Tuning a nanobody against a STAS domain protein

The target is a STAS domain-containing protein from Planctomycetaceae, and the sequence here may be just one domain of it. The site lies toward its C-terminal end, where helices, a strand and loops present a mix of aromatic and polar groups.

Target sequence: MIQMTNNTKSIELTHQNGITILTPMGDTLSYRDIDVQREGMDINQQLKTAGTQVIIVDMSRSNYFGSLMIGVINSFGQTVKQRNGQMFLCGASDEMQSVLKIMKLESLWPHFPKLADALKVAKAWKADPK

Starting binder, a 122-residue nanobody: QVQLQESGGGLVQPGGSLRLSCAASGYLSGVYFTNWVRQAPGEGREWVSGIRRRGGRTYYADSVKGRFTIARDNVKNTLYLLMDSLKSDDTAVYYCARVAYQGGGFGFRWYWGQGTQVTVSS

Predicted starting complex, target first:
């Protein structure tokens, strides 16, 4: 019996210019709740262990976000906030941008449509230690 | 309670200059980072420039480097954006955004201004 399991992480973690980028992948129907929760917990532990203060969540690789994924993303923001850090959002669809505005999340997690702009702001945030 | 108000926008020809100002109507302590952001009609928000409270180091988007200068008057608690060599692509509503630390576990909050229109047209 040959068993090949292609497990794609629901949230990719990458680095660019010393900035941690978290990228939710696919849509809500692609996620199993237990996997998203486990991945969220693992990512939060990695952020804590590394002492990460600045992150970007790139919302461009998924067009639909359910309440579970929004809660997980918010938990990433809370994790860095506890270390006097900042989470930035980018790449949200027009629909999701309206949701962020209605929920008034832009005062906590500012959104810039392009990843390139979020990276510039994050670098400026990080460039002067203290 | 705290409101940010930009001023100094207007209509200018290509190659012209403008100076934008951003004033706060109330006290806001713990300011960490202050920015200019712009939004053209039908487009998303584009970050333009920022200045850190400590050290006063300035940062610019590539699209405005060499043409725009951000400055801060700490006594008047006022932020400025000097815009030179303006192009039609610079047409947008310009917002200032102050980032302040709120104690008690609330962290950093972004306070957005109401915006000032800059129009570059021949």

All structures here are computed models, and all outcomes are predictions drawn from them, not measurements. Residues are numbered sequentially along each chain, not by an antibody scheme.

At the start, the binder's Tyr32, Val99, Phe108 and Trp110 gather around target Trp125, while its framework Trp47 rests on target Phe112, Lys120 and Val121. Each new design changes the working design, meaning the best binder so far.

What happens with Y59W/F108T, which enlarges a CDR2 ring and removes one from CDR3?

Result: Predicted affinity decreases sharply, and the starting design stays. Binder Tyr59 lay against target Ala124 and Ala127, and Phe108 against target Asn84 and Trp125. The variant cannot be placed reliably, so crowding at 59 and lost packing at 108 are both possible causes.

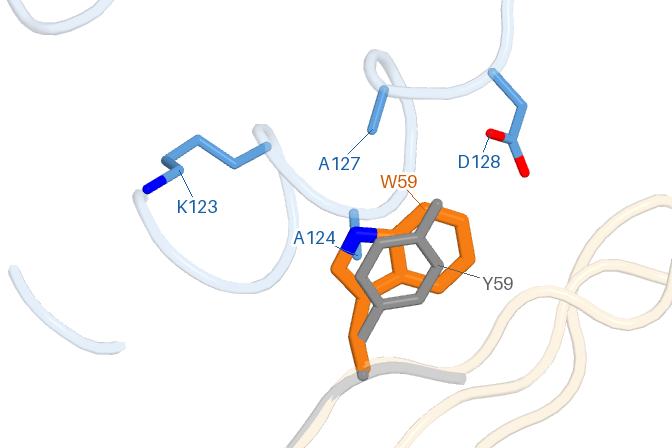
Y59W is overlaid on the earlier pose near target Ala124 and Ala127, with the old side chain gray, the new one orange and target residues blue. Here and below, any dashes link polar atoms that lie close in one sampled model; a bond that most other predictions lack is treated as absent in the text.

How does Y101R fare, trading a CDR3 ring for a flexible, positive side chain?

Result: The change is predicted to be beneficial and enters the working design. Tyrosine touched and hydrogen-bonded to target Asn84, whereas arginine finds no lasting partner. However, binder Phe106 now meets target Gln82, and the backbone of binder Gly107 bonds to target Asn84. The gain may come from the loop settling differently.

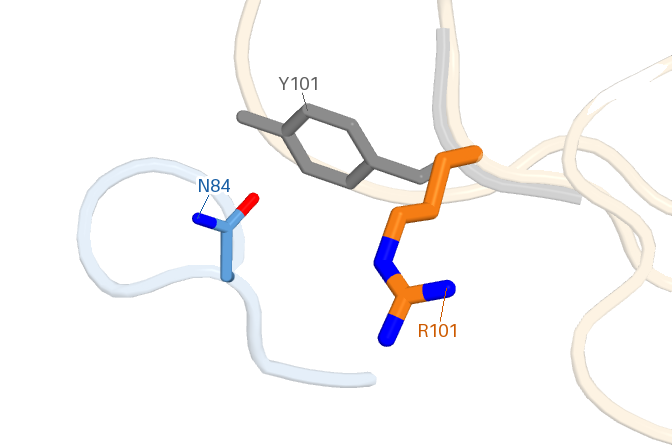
Y101R is shown beside target Asn84.

Can methionines stand in for two CDR3 aromatics, as in F108M/W110M?

Result: This design is expected to be a much weaker binder and is dropped. Binder Phe108 leaned on target Trp125. Trp110 contacted target Gln86, Phe88, Ser107, Pro110 and Trp125, with a hydrogen bond to Gln86 and a backbone pairing with Ser107. No dependable pose emerges, perhaps because flexible chains cannot replace broad, rigid rings.

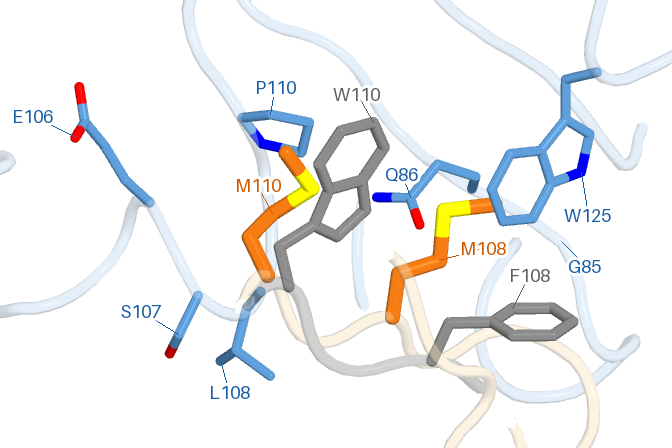
F108M/W110M is laid onto the earlier pose near target Gln86, Pro110 and Trp125.

What about Q102D/W110I, which puts an acid and a branched hydrocarbon into CDR3?

Result: The pair is predicted to be strongly deleterious. Binder Gln102 had hydrogen-bonded to target Lys81, and isoleucine lacks both the flat face and the ring NH of Trp110. With the variant's placement uncertain, the two effects cannot be separated.

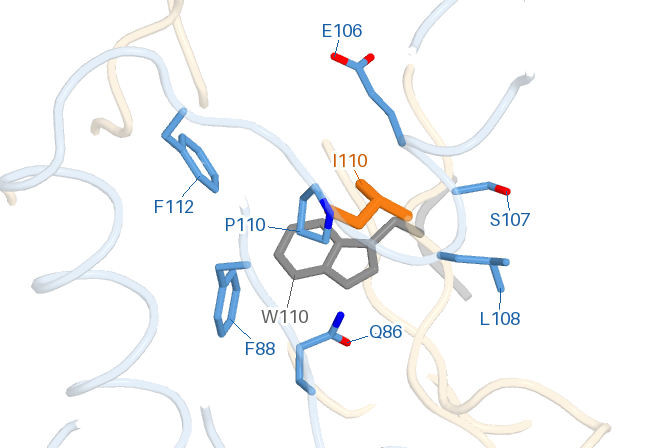
W110I is laid onto the earlier pose among target Gln86, Phe88 and Pro110.

What follows from R57K/G107Y, which keeps a CDR2 charge and adds a CDR3 ring?

Result: A large decrease in affinity is predicted. Binder Arg57 only grazed target Ala127 and Asp128, and lysine holds no contact. Tyr107 reaches target Lys81 and Leu108, and binder Phe108 gains target Asn84, but the glycine's bond to Asn84 disappears, as does the contact of binder Phe106 with target Gln82. Bulk at 107 plausibly distorts the loop.

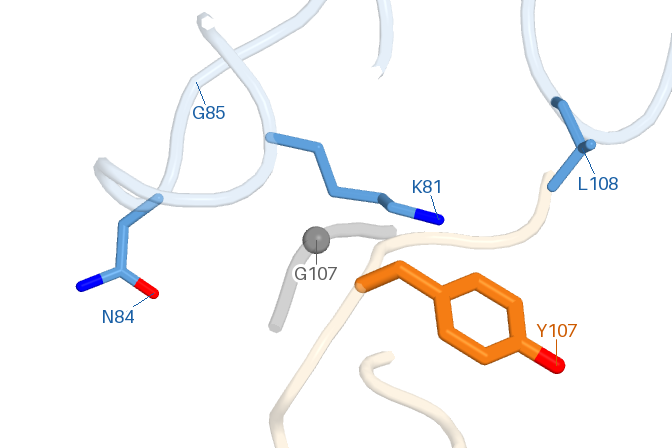
G107Y is shown with target Lys81, Asn84 and Leu108.

How does the binder respond to Y32L/F106N, replacing rings in CDR1 and CDR3?

Result: Predicted affinity decreases. Binder Leu32 loses the tyrosine's hold on target Trp125, and Asn106 merely skims target Lys81 and Gln82, where phenylalanine packed. Binder Arg101 and Phe108 pick up target Asn84, but Arg52, Val99 and Gly107 each give up a contact, suggesting a looser fit overall.

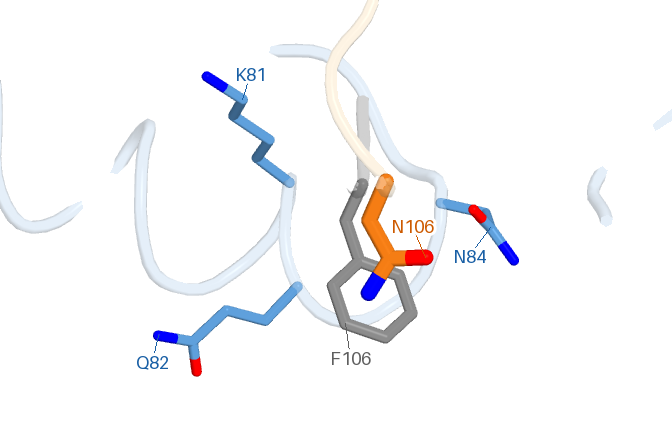
F106N is shown with target Lys81, Gln82 and Asn84.

What does F108L do alone, keeping the position hydrophobic without a ring?

Result: It is expected to give a weaker binder. Leucine still touches target Trp125 and adds a backbone bond to target Lys81, while binder Arg109 gains target Leu108. Yet binder Tyr32, Phe106 and Gly107 lose contacts with target Trp125, Gln82 and Asn84, respectively. The ring at 108 seems to help position its neighbors.

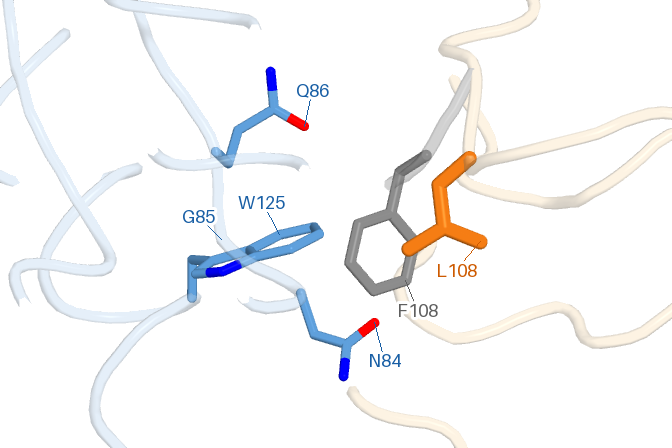
F108L is shown with target Asn84, Gln86 and Trp125.

Suppose tyrosine goes into both CDR2 and CDR3. How does R52Y/W110Y do?

Result: Predicted affinity falls steeply, and the model settles on no clear pose. Binder Arg52 had bonded to the backbone of target Ala124 and Trp125 and formed a salt bridge with target Asp128. Tyrosine lacks that charge and, at 110, covers less surface than tryptophan. Either could matter.

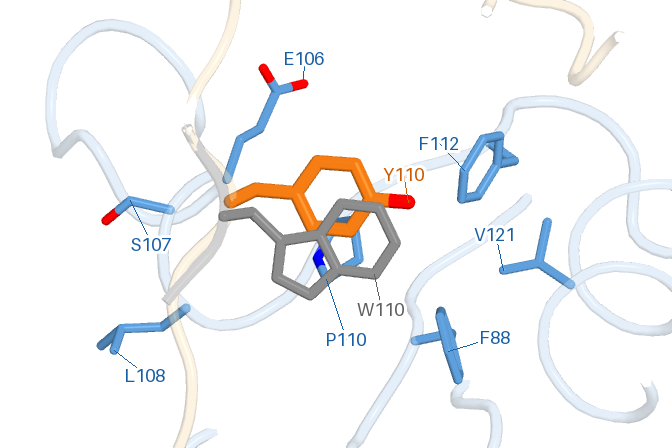
W110Y is laid onto the earlier pose near target Phe88, Ser107 and Pro110.

And F108R/W110F, with a charge at one CDR3 position and a smaller ring at the other?

Result: These changes are predicted to be deleterious, and the binder docks differently. Both positions leave target Trp125. Arg108 forms a salt bridge with target Asp94 and a hydrogen bond with Gln97, while Phe110 lies on target Ser98, Lys101 and Ile102. The new contacts apparently do not repay the loss of the old.

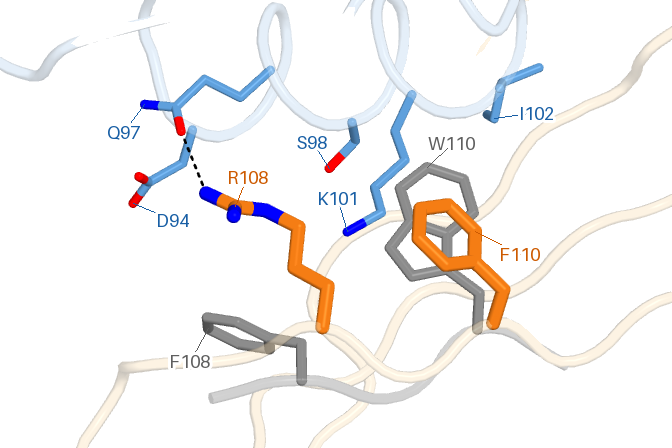
F108R/W110F is shown near target Asp94, Gln97 and Ile102, with the old binder laid onto the new pose.

What comes of two smaller side chains, R52H/F106L?

Result: A much weaker binder is expected. Histidine is shorter than arginine and mostly uncharged, and leucine removes the ring that met target Lys81 and Gln82. Without a trustworthy pose, the contacts cannot identify the cause.

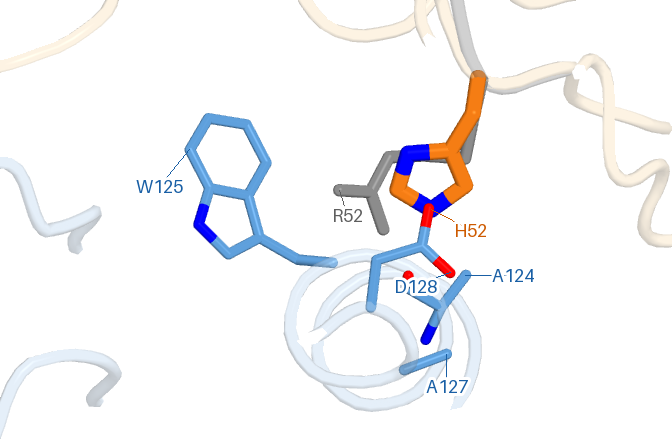
R52H is laid onto the earlier pose near target Ala124, Trp125 and Asp128.

How about F33V/R52G, trimming CDR1 and CDR2 together?

Result: The effect is predicted to be strongly deleterious, so the working design still carries only Y101R. Binder Phe33 made glancing contact with target Val121, Ala124 and Trp125, and glycine cannot supply the side-chain bonds of Arg52. The combined loss may leave this helix poorly covered, though no reliable pose confirms it.

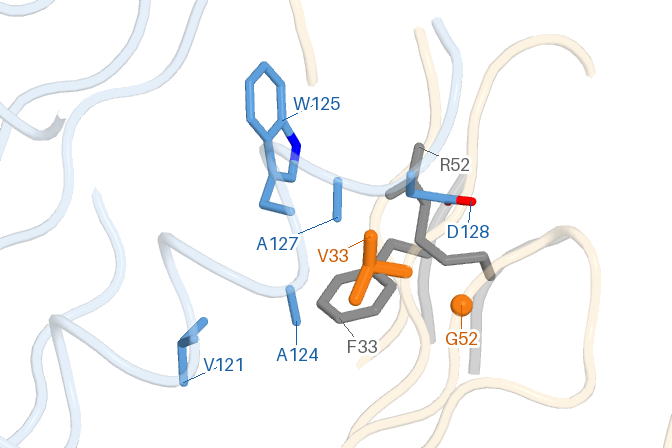
F33V/R52G is shown with target Val121, Ala124, Trp125 and Asp128.

What happens when V99A/F106P shrinks one CDR3 residue and constrains the backbone at another?

Result: Predicted affinity increases, and both changes are carried forward. Ala99 still meets target Trp125, and Pro106 keeps target Gln82, though not Lys81. Binder Arg52 shifts a backbone contact from target Ala124 to Ala127, and binder Trp112 loses a bond to target Glu106. Proline may steady the loop, but its share cannot be separated from alanine's.

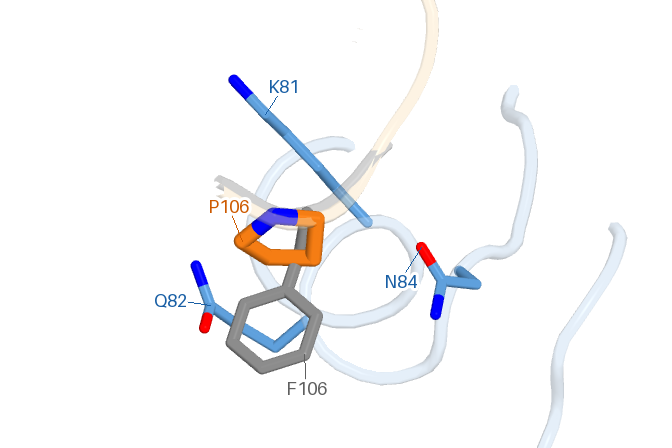
F106P is shown with target Lys81, Gln82 and Asn84.

With Ala99 in place, what does restoring two original rings through R101Y/P106F do?

Result: The reversal is predicted to be deleterious and is not kept. Tyr101 regains target Asn84, Phe106 makes a backbone bond to target Lys81, and binder Arg52 returns to target Ala124. Binder Gly107 loses its bond to Asn84, suggesting that Tyr101 and the loop backbone compete for this target residue.

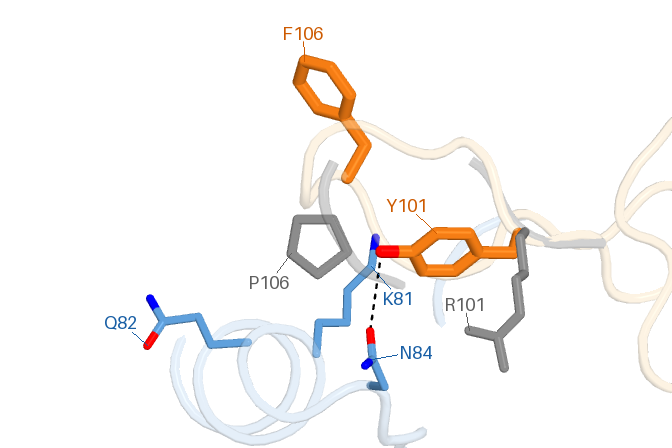
R101Y/P106F is shown with target Lys81, Gln82 and Asn84.

How does F108Y/R109K fare, adding a hydroxyl and exchanging positive residues in CDR3?

Result: It is predicted to be about neutral, and the working design stands. Tyr108 rests on target Trp125 as phenylalanine did, while Lys109 sits more firmly against target Ser107 than arginine. This fits a preference for an aromatic ring at 108.

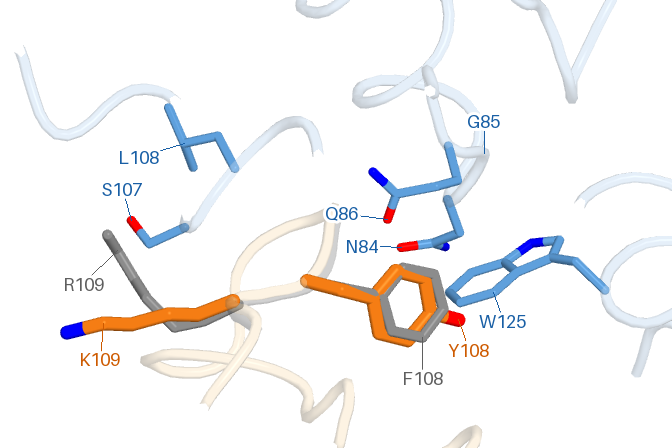
F108Y/R109K is shown with target Ser107 and Trp125.

What if that lysine comes with a CDR1 change, in T34S/R109K?

Result: This design is expected to be a stronger binder and becomes the working design. Neither threonine nor serine at 34 holds on to the target, and position 109 only brushes target Ser107 before and after. Binder Trp47 gains a backbone hydrogen bond to target Asp117. The changed residues' own contacts do not explain the gain, which may be indirect.

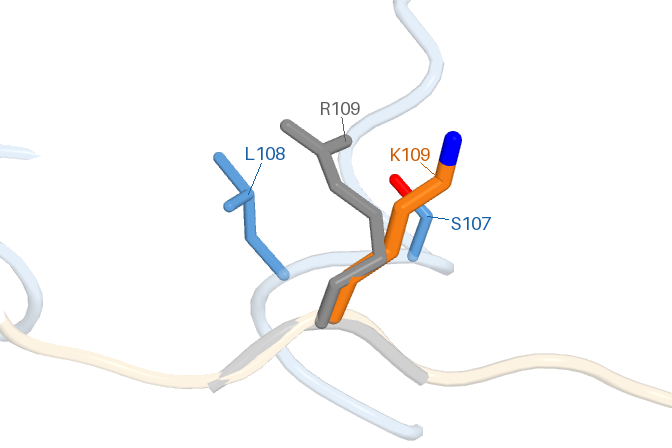
R109K is shown with target Ser107 and Leu108.

What does R52G/Y59F do, removing a charge and a hydroxyl from CDR2?

Result: Predicted affinity is essentially unchanged, and the pair is not adopted. Gly52 gives up the bonds to the backbone of target Ala124 and Trp125, and binder Tyr32 and Gly107 also lose hydrogen bonds. Phe59 keeps target Ala124 and Ala127 and, along with binder Phe33, gains target Asp128. That packing may compensate, which would fit the poor prediction when R52G came with the loss of Phe33.

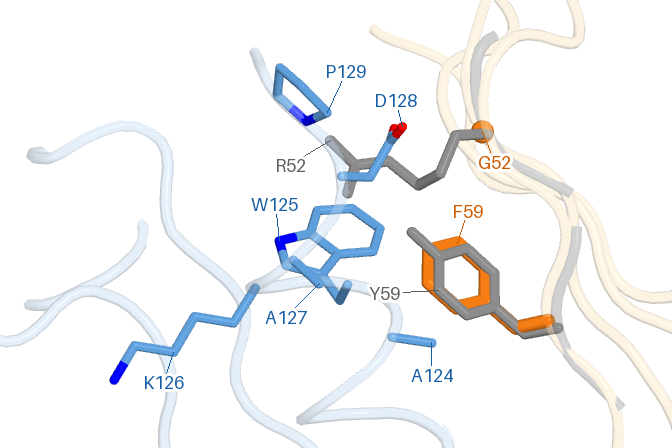
R52G/Y59F is shown with target Ala124, Trp125, Ala127 and Asp128.

How do two branched side chains, Y59I/K109T, compare?

Result: They are predicted to be roughly neutral and are left out. Ile59 keeps target Ala124 but not Ala127, and Thr109 touches target Ser107 as lightly as lysine did. Neither the ring at 59 nor the charge at 109 appears essential.

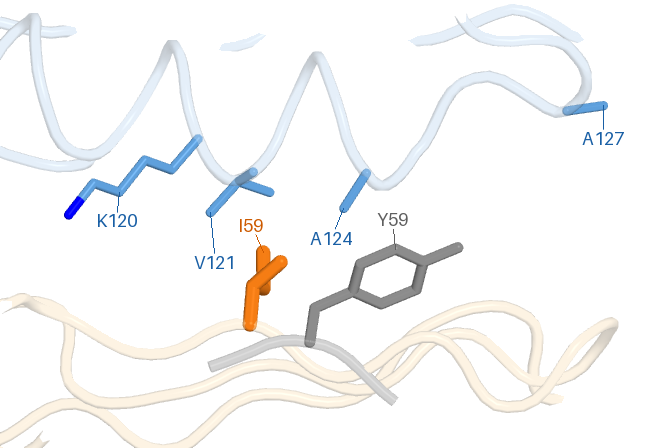
Y59I is shown with target Val121, Ala124 and Ala127.

What is the effect of R57H/P106S, placing histidine in CDR2 and serine in CDR3?

Result: Predicted affinity decreases, so the working design is retained. His57 hydrogen-bonds to target Asp128, where arginine had no stable contact, and Ser106 bonds to the backbone of target Lys81. However, proline's packing on target Gln82 is lost, along with the bond from binder Gly107 to target Asn84. Exposed hydrogen bonds compete with water and may not make up for a more flexible loop.

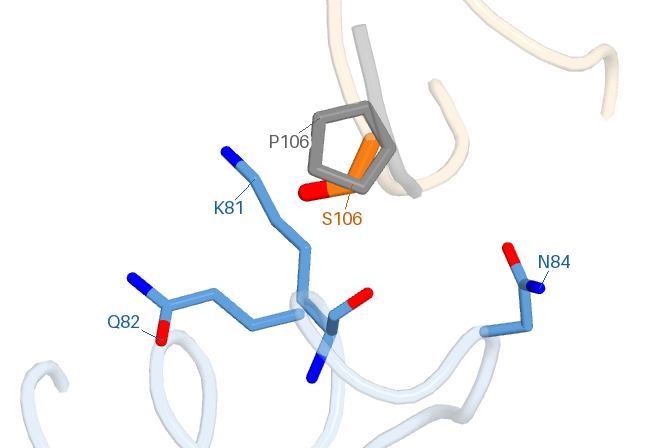
P106S is shown with target Lys81, Gln82 and Asn84.

The best design overall carries T34S/V99A/Y101R/F106P/R109K. It is expected to be a much stronger binder than the start, and its interface is modeled with confidence.

Final sequence: QVQLQESGGGLVQPGGSLRLSCAASGYLSGVYFSNWVRQAPGEGREWVSGIRRRGGRTYYADSVKGRFTIARDNVKNTLYLLMDSLKSDDTAVYYCARAARQGGGPGFKWYWGQGTQVTVSS

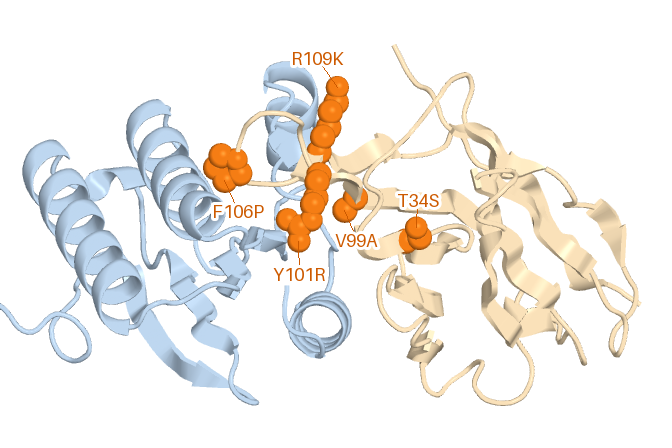
The final complex is shown with the target pale blue, the binder pale orange and side chains that differ from the start as orange spheres.

The predictions favor a binder that surrounds target Trp125 with the rings of Tyr32, Phe33, Phe108 and Trp110, with alanine sufficient at 99. Binder Trp110 reaches most widely, and every design replacing it fares worse, although each also carries another change. Position 108 suits phenylalanine or tyrosine, and even leucine lowers predicted affinity. In the framework, Trp47 covers target Phe112 and Val121, and Arg45 pairs with target Glu106, though neither is varied here.

Beside target Gln82 and Asn84, the favored CDR3 has arginine rather than tyrosine at 101, proline at 106, and glycine at 107 offering its backbone to Asn84. Near target Ala124, binder Arg52 supplies hydrogen bonds that seem dispensable only when nearby packing compensates. Position 59 accepts tyrosine, phenylalanine or isoleucine, and 109 is tolerant, with Ser34 and Lys109 favored as a pair. The predictions argue against stripping the rings around target Trp125, adding bulk at binder position 107, or trading the loop's fit for extra polar contacts.